Mutating a minibinder against SufB

The target was the FeS cluster assembly protein SufB from Verrucomicrobiota, possibly a single domain of it.

Target sequence: MVLNGRKARGEVLSIALANDGQHQDTGAKMIHNADETSSNIISKSISIGNGRSSYRGMVHIPEHLRGCKNNTECDALLINTNSRTDTFPAITVRGNGNSVQHEASVSKLSAEQIFYMMQRGLSEGEAMSLSVNGFVNDLMKHFPMEYSVELKRLIDLEMEGSVG

Starting binder sequence: DNVRMYFKDGTTLVVVIEGVITRRLMRRIFKRGIREHARRGLKTLRIFVIIQVSPDFVRVLNLQMPLEGALPYLDEPDN

Backbone model:
């Protein structure tokens, strides 16, 4: 995405879900070409079992621009993984005279935690759906409601099929 | 409203929306994406939705997930 107009705004909201035997690879490139432009990147990745998700991002703010802002948040949820195979997003961000923020987190939900939820009357699929929907909830608030409803349906279907 | 759809690099459904977003539109987009990926024999569903929110604001929604898990979406009614 290239931000060409003064005060132009760009936002990239990504969800990548990888189940057993799968590798999901995502990326975003934000190029600022005018003063006072802003970019926001939120990436949520979910890895189940031995599935892997990775994010590779780039933000470029040329030295001559002023008043530009970037915020990048990369969060990963690891569910029921026994291998300690973690993939952290790699992000390279440069900017002079501009504001850049980068946050990253990794959260784990163990097999024992999932089992505990199942003892409370949830199926494995229901426990997985609840956990994933909770993880992406903050991101869903940035989506149009029409997109979020259908996306949640797709997530629920994947969680039901993966363990069902 | 103004919606353009095309398949990029043989892997990604790209959708550009410049108008009103409805559940019916989103449902059509997801179903088309799933069908197109299945027809091409792909294993990963990749949908890239570009929304012109205003003249100065573009929002991109990116979804990647296993295609196999998304296939049942084609059979679900809107009830």
């Amino acid at each position: 995405m290239v931000l060409n107009g003064r005060k132009a705004r760009g936002e990239v909201l990504s969800i990548a879900l990888a189940n057993d035997g799968q590798h999901q690879d995502t990326g975003a490139k934000m190029i600022h070409n005018a003063d006072e432009t802003s970019s926001n990147i939120i990436s949520k990745s979910i890895s189940i079992g031995n599935g892997r998700s990775s994010y590779r991002g780039m933000v470029h703010i040329p030295e001559h621009l002023r008043g530009c802002k970037n915020n990048t948040e990369c969060d990963a949820l690891l569910i029921n993984t026994n291998s300690r195979t973690d993939t952290f997003p790699a992000i390279t961000v440069r900017g002079n005279g501009n504001s850049v923020q980068h946050e990253a987190s990794v959260s784990k939900l163990s097999a024992e935690q999932i089992f505990y939820m199942m003892q409370r009357g949830l199926s494995e699929g229901e426990a997985m759906s609840l956990s994933v929907n909770g993880f992406v909830n903050d991101l869903m608030k940035h989506f149009p409601m029409e997109y979020s409803v259908e996306l949640k349906r797709l997530i629920d279907l994947e969680m039901e099929g993966s363990v069902g | 409203d103004n919606v353009r759809m095309y398949f990029k690099d043989g892997t990604t459904l790209v959708v550009v929306i410049e108008g009103v977003i409805t559940r019916r539109l989103m449902r059509r987009i997801f179903k088309r994406g799933i069908r197109e990926h299945a027809r091409r024999g792909l294993k990963t569903l990749r949908i890239f939705v570009i929304i012109q929110v205003s003249p100065d604001f573009v929002r991109v929604l990116n979804l990647q997930m296993p295609l196999e898990g998304a296939l049942p979406y084609l059979d679900e009614p809107d009830n």

All structures and outcomes were computed rather than measured, each effect coming from a comparison of predicted interfaces.

1. The first mutant combined F57W and L61K in the binder's fourth strand, and predicted binding was reduced. Trp57 kept phenylalanine's contacts with target Arg9 and Glu11. Lys61 still met target Phe143 and Tyr147 but lost Leu13. A charge among these hydrophobic residues was the likelier cause, although neither mutation was tested alone.

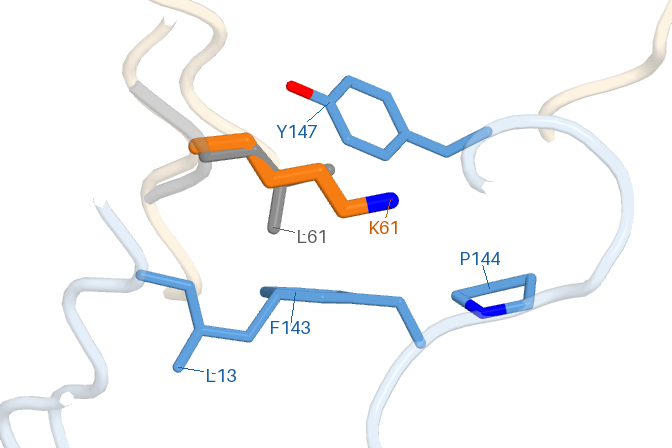
L61K beside target Leu13, Phe143, Pro144 and Tyr147, with the old side chain gray, the new one orange and the target's residues blue. The close-ups each come from a single predicted structure, whose polar contacts are dashed; only those that persist from model to model count as bonds in the text.

2. With R23L and M26K in the binder's first helix, predicted binding fell sharply. Leu23 retained target Glu146 but gave up arginine's contact with Val149 and salt bridge to Glu150. Lys26, like methionine, lay against target Glu146 and Tyr147. Both the missing ion pair and a charge beside the aromatic ring may have contributed.

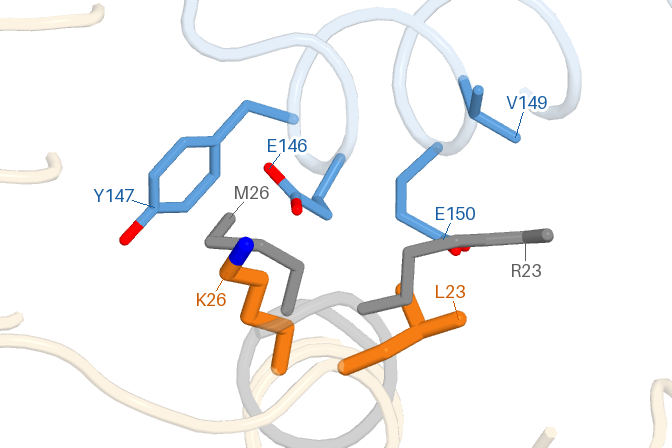
R23L and M26K with target Glu146, Tyr147, Val149 and Glu150.

3. Q64R and E76N left predicted binding essentially unchanged. In the binder's fourth strand, Arg64 preserved the backbone pairing with target Ile15 and Leu17 but lost the hydrogen bond to Gln24. Loop residue Asn76 gave up the salt bridge to target Arg153. Neither lost interaction appeared essential.

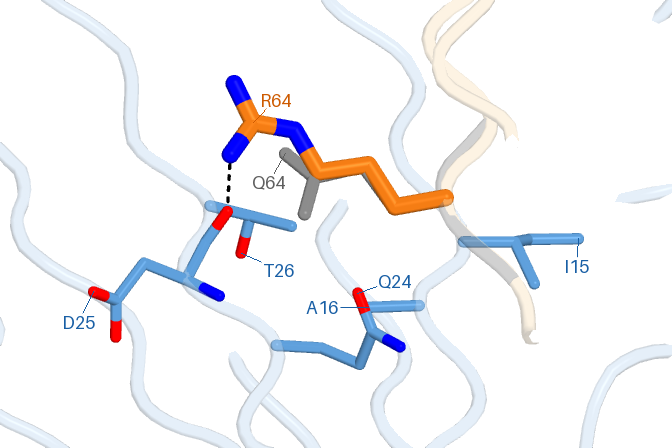
Q64R with target Ile15, Ala16, Gln24, Asp25 and Thr26.

4. Pairing M26Y with Q64R also made no appreciable difference to predicted binding. Binder Tyr26 took over methionine's contacts with target Glu146 and Tyr147, suggesting room for a ring. Arg64 lost target Gln24 and Thr26 but kept its backbone hydrogen bonds, which need no particular side chain.

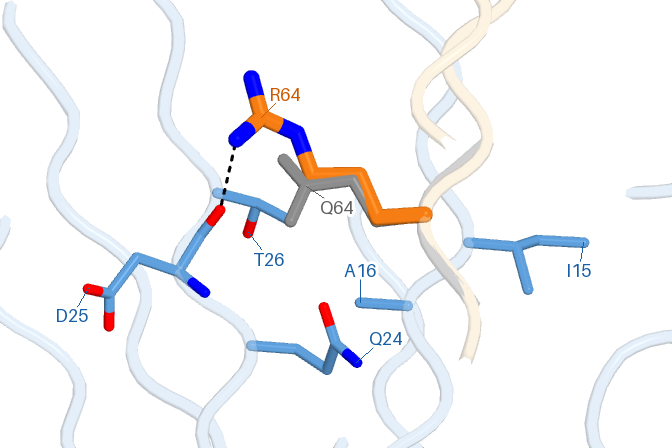
Q64R near target Ile15, Ala16, Gln24, Asp25 and Thr26.

5. F30M and L63D greatly reduced predicted binding, and the mutant could not be placed reliably on the target. Phe30, in the binder's first helix, had rested against target Tyr147, Glu150 and Leu154, and strand residue Leu63 against Ile15 and Leu151. Burying aspartate there would probably be costly, though the lost ring may also have mattered.

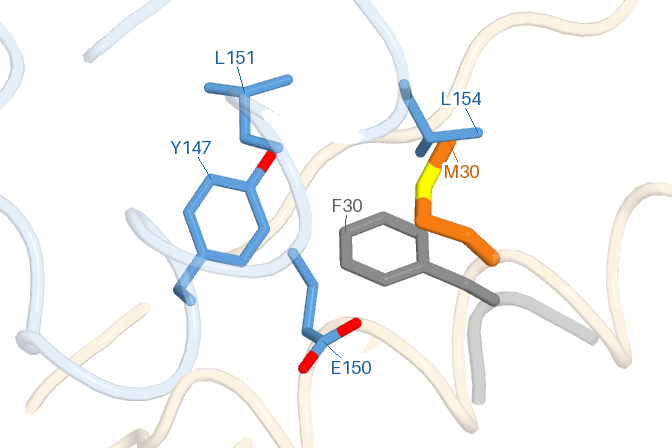
F30M, laid onto the earlier design's pose, with target Tyr147, Glu150, Leu151 and Leu154.

6. Predicted binding was improved by M26I and D56N, and this mutant became the running best. Binder Ile26 kept target Glu146 and Tyr147 and also reached Glu150, perhaps fitting the helix more snugly. Loop residue Asn56 shed a negative charge while keeping the backbone hydrogen bond to target Arg9. Their separate contributions were unresolved.

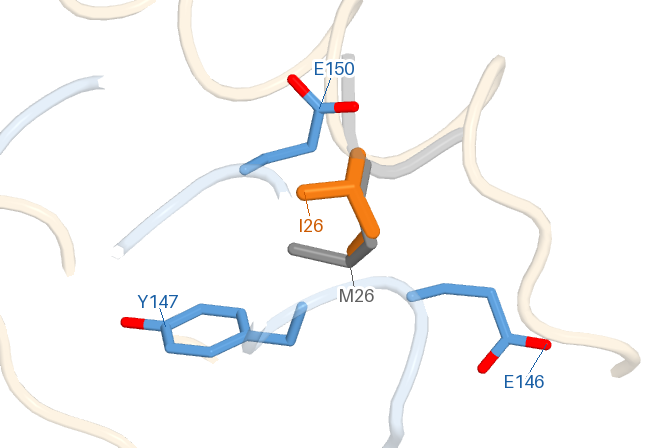
M26I with target Glu146, Tyr147 and Glu150.

7. I21V and T22V, in the loop before the binder's first helix, caused a large reduction in predicted binding. Val21 lost isoleucine's contact with target Pro144, while Val22, like threonine, only grazed Glu146. These small differences explained the result poorly; losing the threonine hydroxyl may have unsettled the start of the helix.

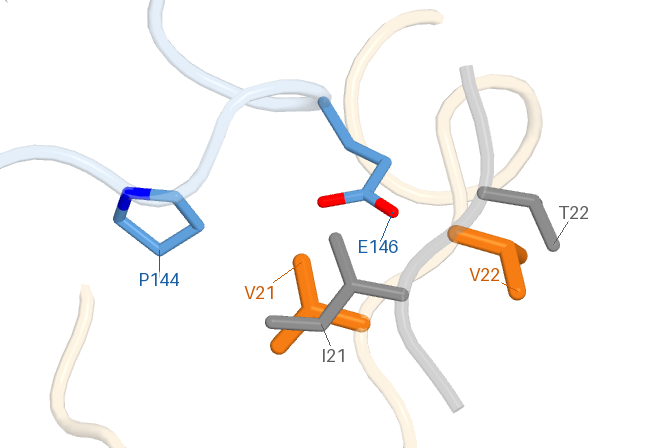
I21V and T22V with target Pro144 and Glu146.

8. After I17L and R32E, predicted binding stayed about level. Neither position, in the binder's second strand and first helix respectively, made lasting contact with the target before or after mutation. That probably explained why even a charge reversal was tolerated.

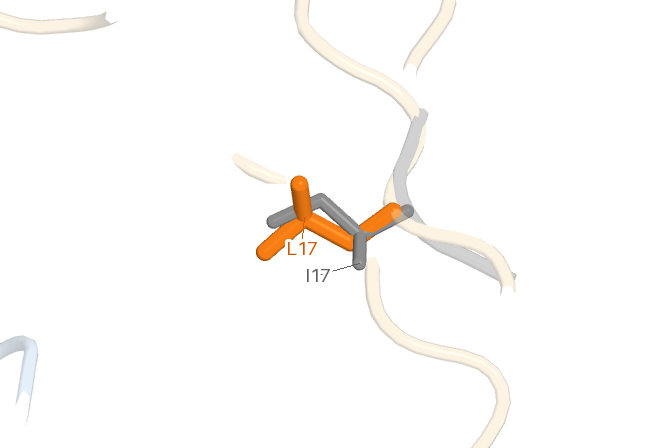
I17L, with no target residue close enough to be drawn.

9. The mutant carrying F48Q and L61I showed improved predicted binding and replaced the running best. Position 48, in the binder's third strand, had no sustained target contact as either residue. Ile61 lost target Leu13 but kept a hydrophobic group against Phe143 and Tyr147. The contacts did not explain the gain, although isoleucine's preference for strands may have helped.

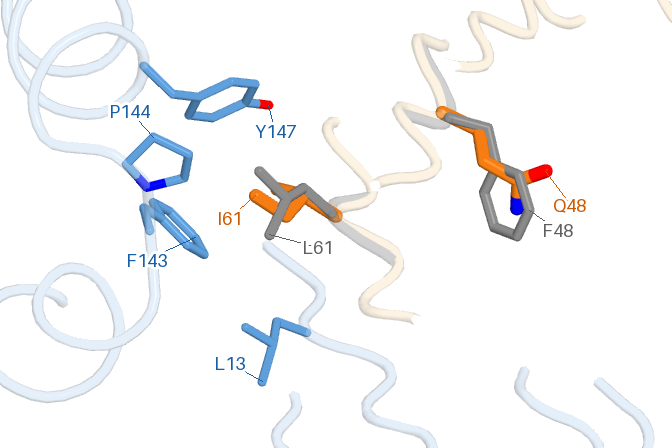
L61I and F48Q with target Leu13, Phe143, Pro144 and Tyr147.

10. I51M and M65L had no clear effect on predicted binding. In the binder's third and fourth strands, Met51 still touched target Pro144, and Leu65 still touched Leu154 and Glu158. These hydrophobic side chains seemed interchangeable, and new hydrogen bonds elsewhere, to target Gln22 and Glu158, brought no net gain.

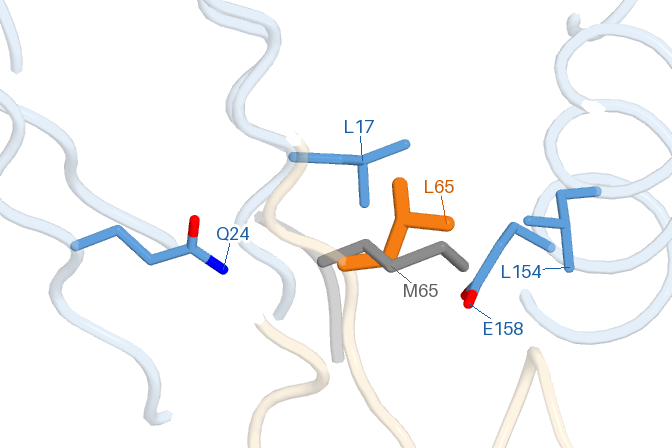
M65L with target Leu17, Gln24, Leu154 and Glu158.

11. Predicted binding was practically unchanged by F57Y and A70V. Binder Tyr57 gained a hydrogen bond to target Glu11 but lost contact with Gly10. In the second helix, Val70 met target Leu154 more fully than alanine had, while binder Pro72 lost target Leu157. Gains and losses may have cancelled.

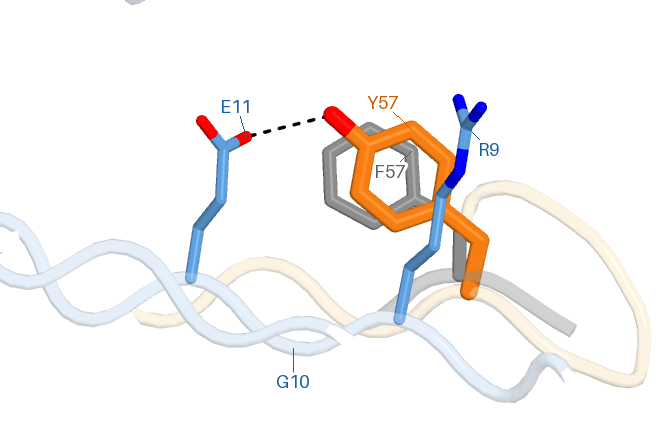
F57Y with target Arg9, Gly10 and Glu11.

12. Combining I21V with F57Y likewise left predicted binding about where it was. Binder Tyr57 again formed a hydrogen bond to target Glu11, and Val21 kept Pro144 while losing Glu146. Tolerance of valine here pointed to T22V, or the combination, as the problem in mutant 7, although the surrounding sequence differed.

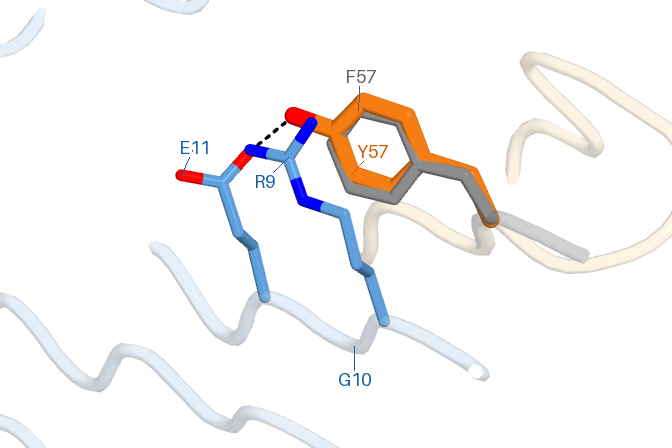
F57Y beside target Arg9, Gly10 and Glu11.

13. R27M and L63F produced no real change in predicted binding. In the binder's first helix, Met27 still touched target Glu150 but could not form arginine's salt bridge. Phe63 extended leucine's contact with target Leu151 to Ile15, Leu17 and Leu154. The hydrophobic site evidently accepted a ring, whose wider contact may have offset the lost ion pair.

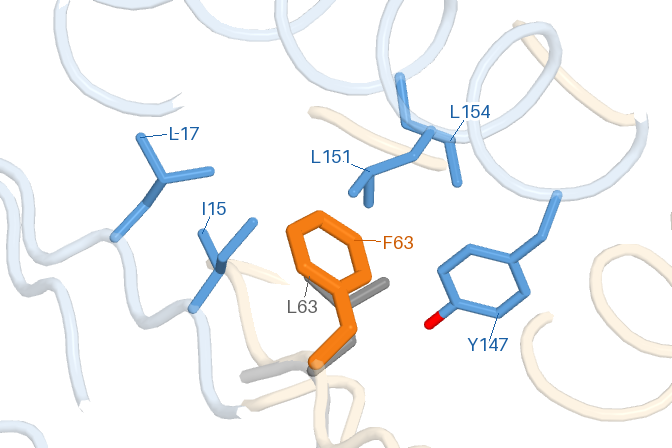
L63F with target Ile15, Leu17, Tyr147, Leu151 and Leu154.

14. With R46P and Q64N, predicted binding dropped steeply. Binder Asn64 kept glutamine's contacts, but Pro46 lost the hydrogen bond to the backbone of target Asp25 and met Tyr147 instead. Binder Arg23 and Arg27 also lost their salt bridges to target Glu150. Proline, lacking a backbone NH, may have distorted the third strand and shifted the fold.

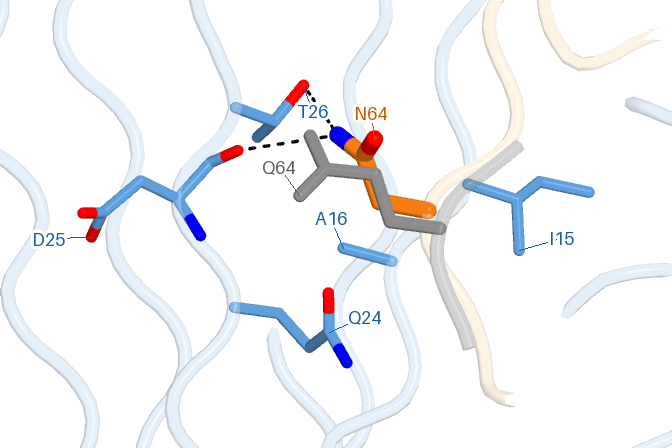
Q64N with target Ile15, Ala16, Gln24, Asp25 and Thr26.

15. F30W and A70Y reduced predicted binding. Binder Trp30 added target Leu151 to phenylalanine's contacts. Tyr70 reached target Leu154, Leu157 and Glu158 and formed a hydrogen bond to the Leu154 backbone, while binder Pro72 lost target Leu157. The added contacts did not account for the decline; the larger rings may have crowded the interface.

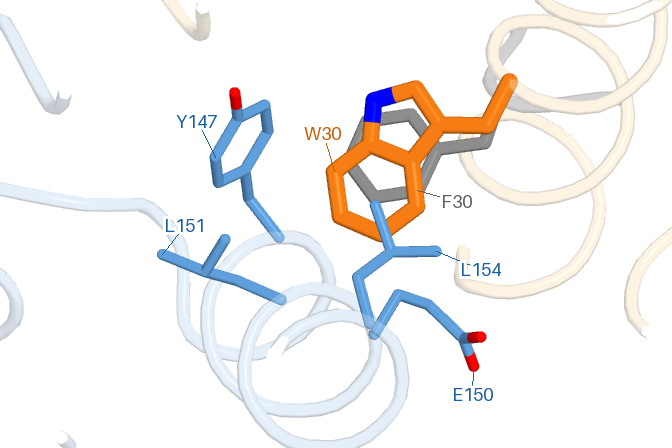
F30W with target Tyr147, Glu150, Leu151 and Leu154.

16. I26V and R27D left predicted binding roughly the same. Binder Val26 retained isoleucine's contacts with target Glu146, Tyr147 and Glu150. Asp27 replaced the salt bridge to target Glu150 with a nearby like charge. Together with mutant 13, this suggested that the Arg27 bridge contributed little.

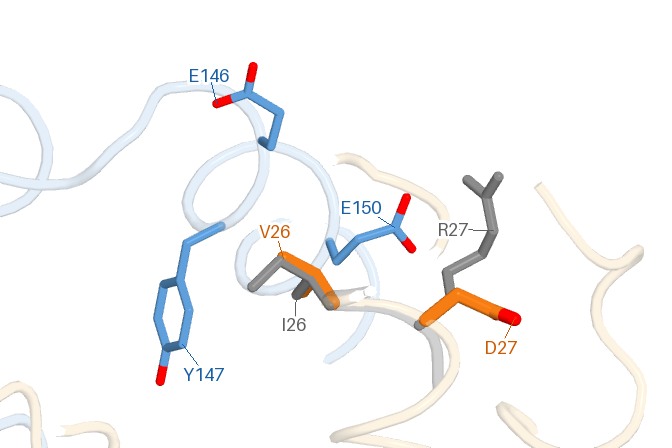
I26V and R27D with target Glu146, Tyr147 and Glu150.

17. R23N and A70E lowered predicted binding. Binder Asn23 touched only target Glu146, losing Val149 and the salt bridge to Glu150, and Glu70 found no stable partner. As in mutant 2, removing Arg23 accompanied a decline, although the added charge facing an acidic target helix may have shared the cost.

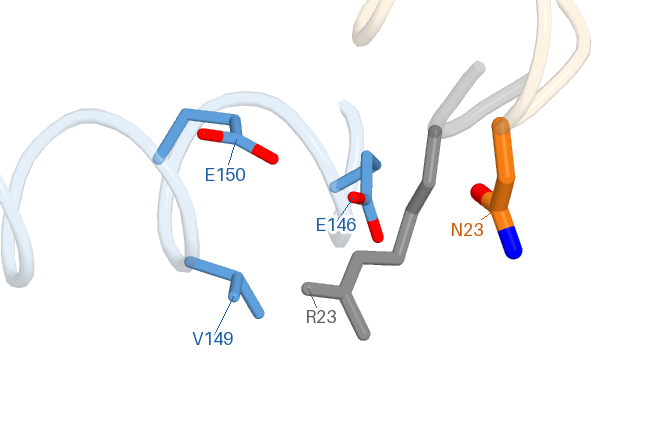
R23N with target Glu146, Val149 and Glu150.

The best design overall was mutant 9, which carried M26I, F48Q, D56N and L61I. Its interface was modelled with confidence, and predicted binding was greatly improved over the start.

Final binder sequence: DNVRMYFKDGTTLVVVIEGVITRRLIRRIFKRGIREHARRGLKTLRIQVIIQVSPNFVRVINLQMPLEGALPYLDEPDN

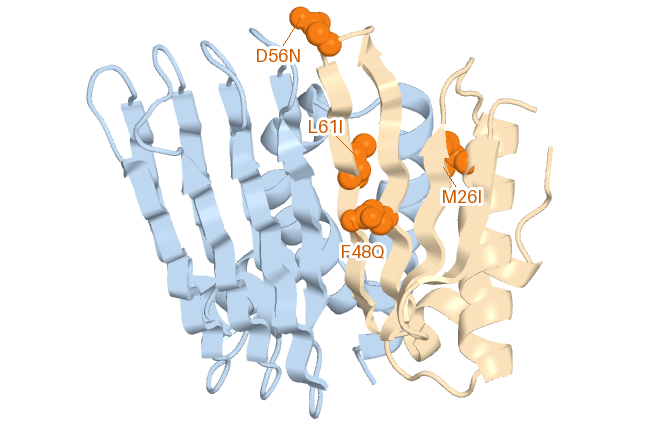
The whole final complex, with the target pale blue, the binder pale orange and side chains that differ from the start as orange spheres.

The predictions favored a binder that paired its backbone, from residues 56 to 64, with target Arg9 through Leu17 while covering the neighboring helix. They favored hydrophobic binder residues at the center: isoleucine at 61 against target Phe143 and Tyr147, leucine or phenylalanine at 63 against Leu151, phenylalanine at 30 against Tyr147 and Leu154, and isoleucine or valine at 26. Binder Arg23, paired with target Glu150, seemed worth keeping, as did Thr22, whereas positions 27, 57, 64 and 76 accepted substitutes.

Since mutations came in pairs, the cautions remained inferences. The predictions argued against lysine at binder positions 26 and 61, aspartate at 63, proline at 46, and enlarging 30 and 70 together. Extra contacts alone did not reliably improve predicted binding.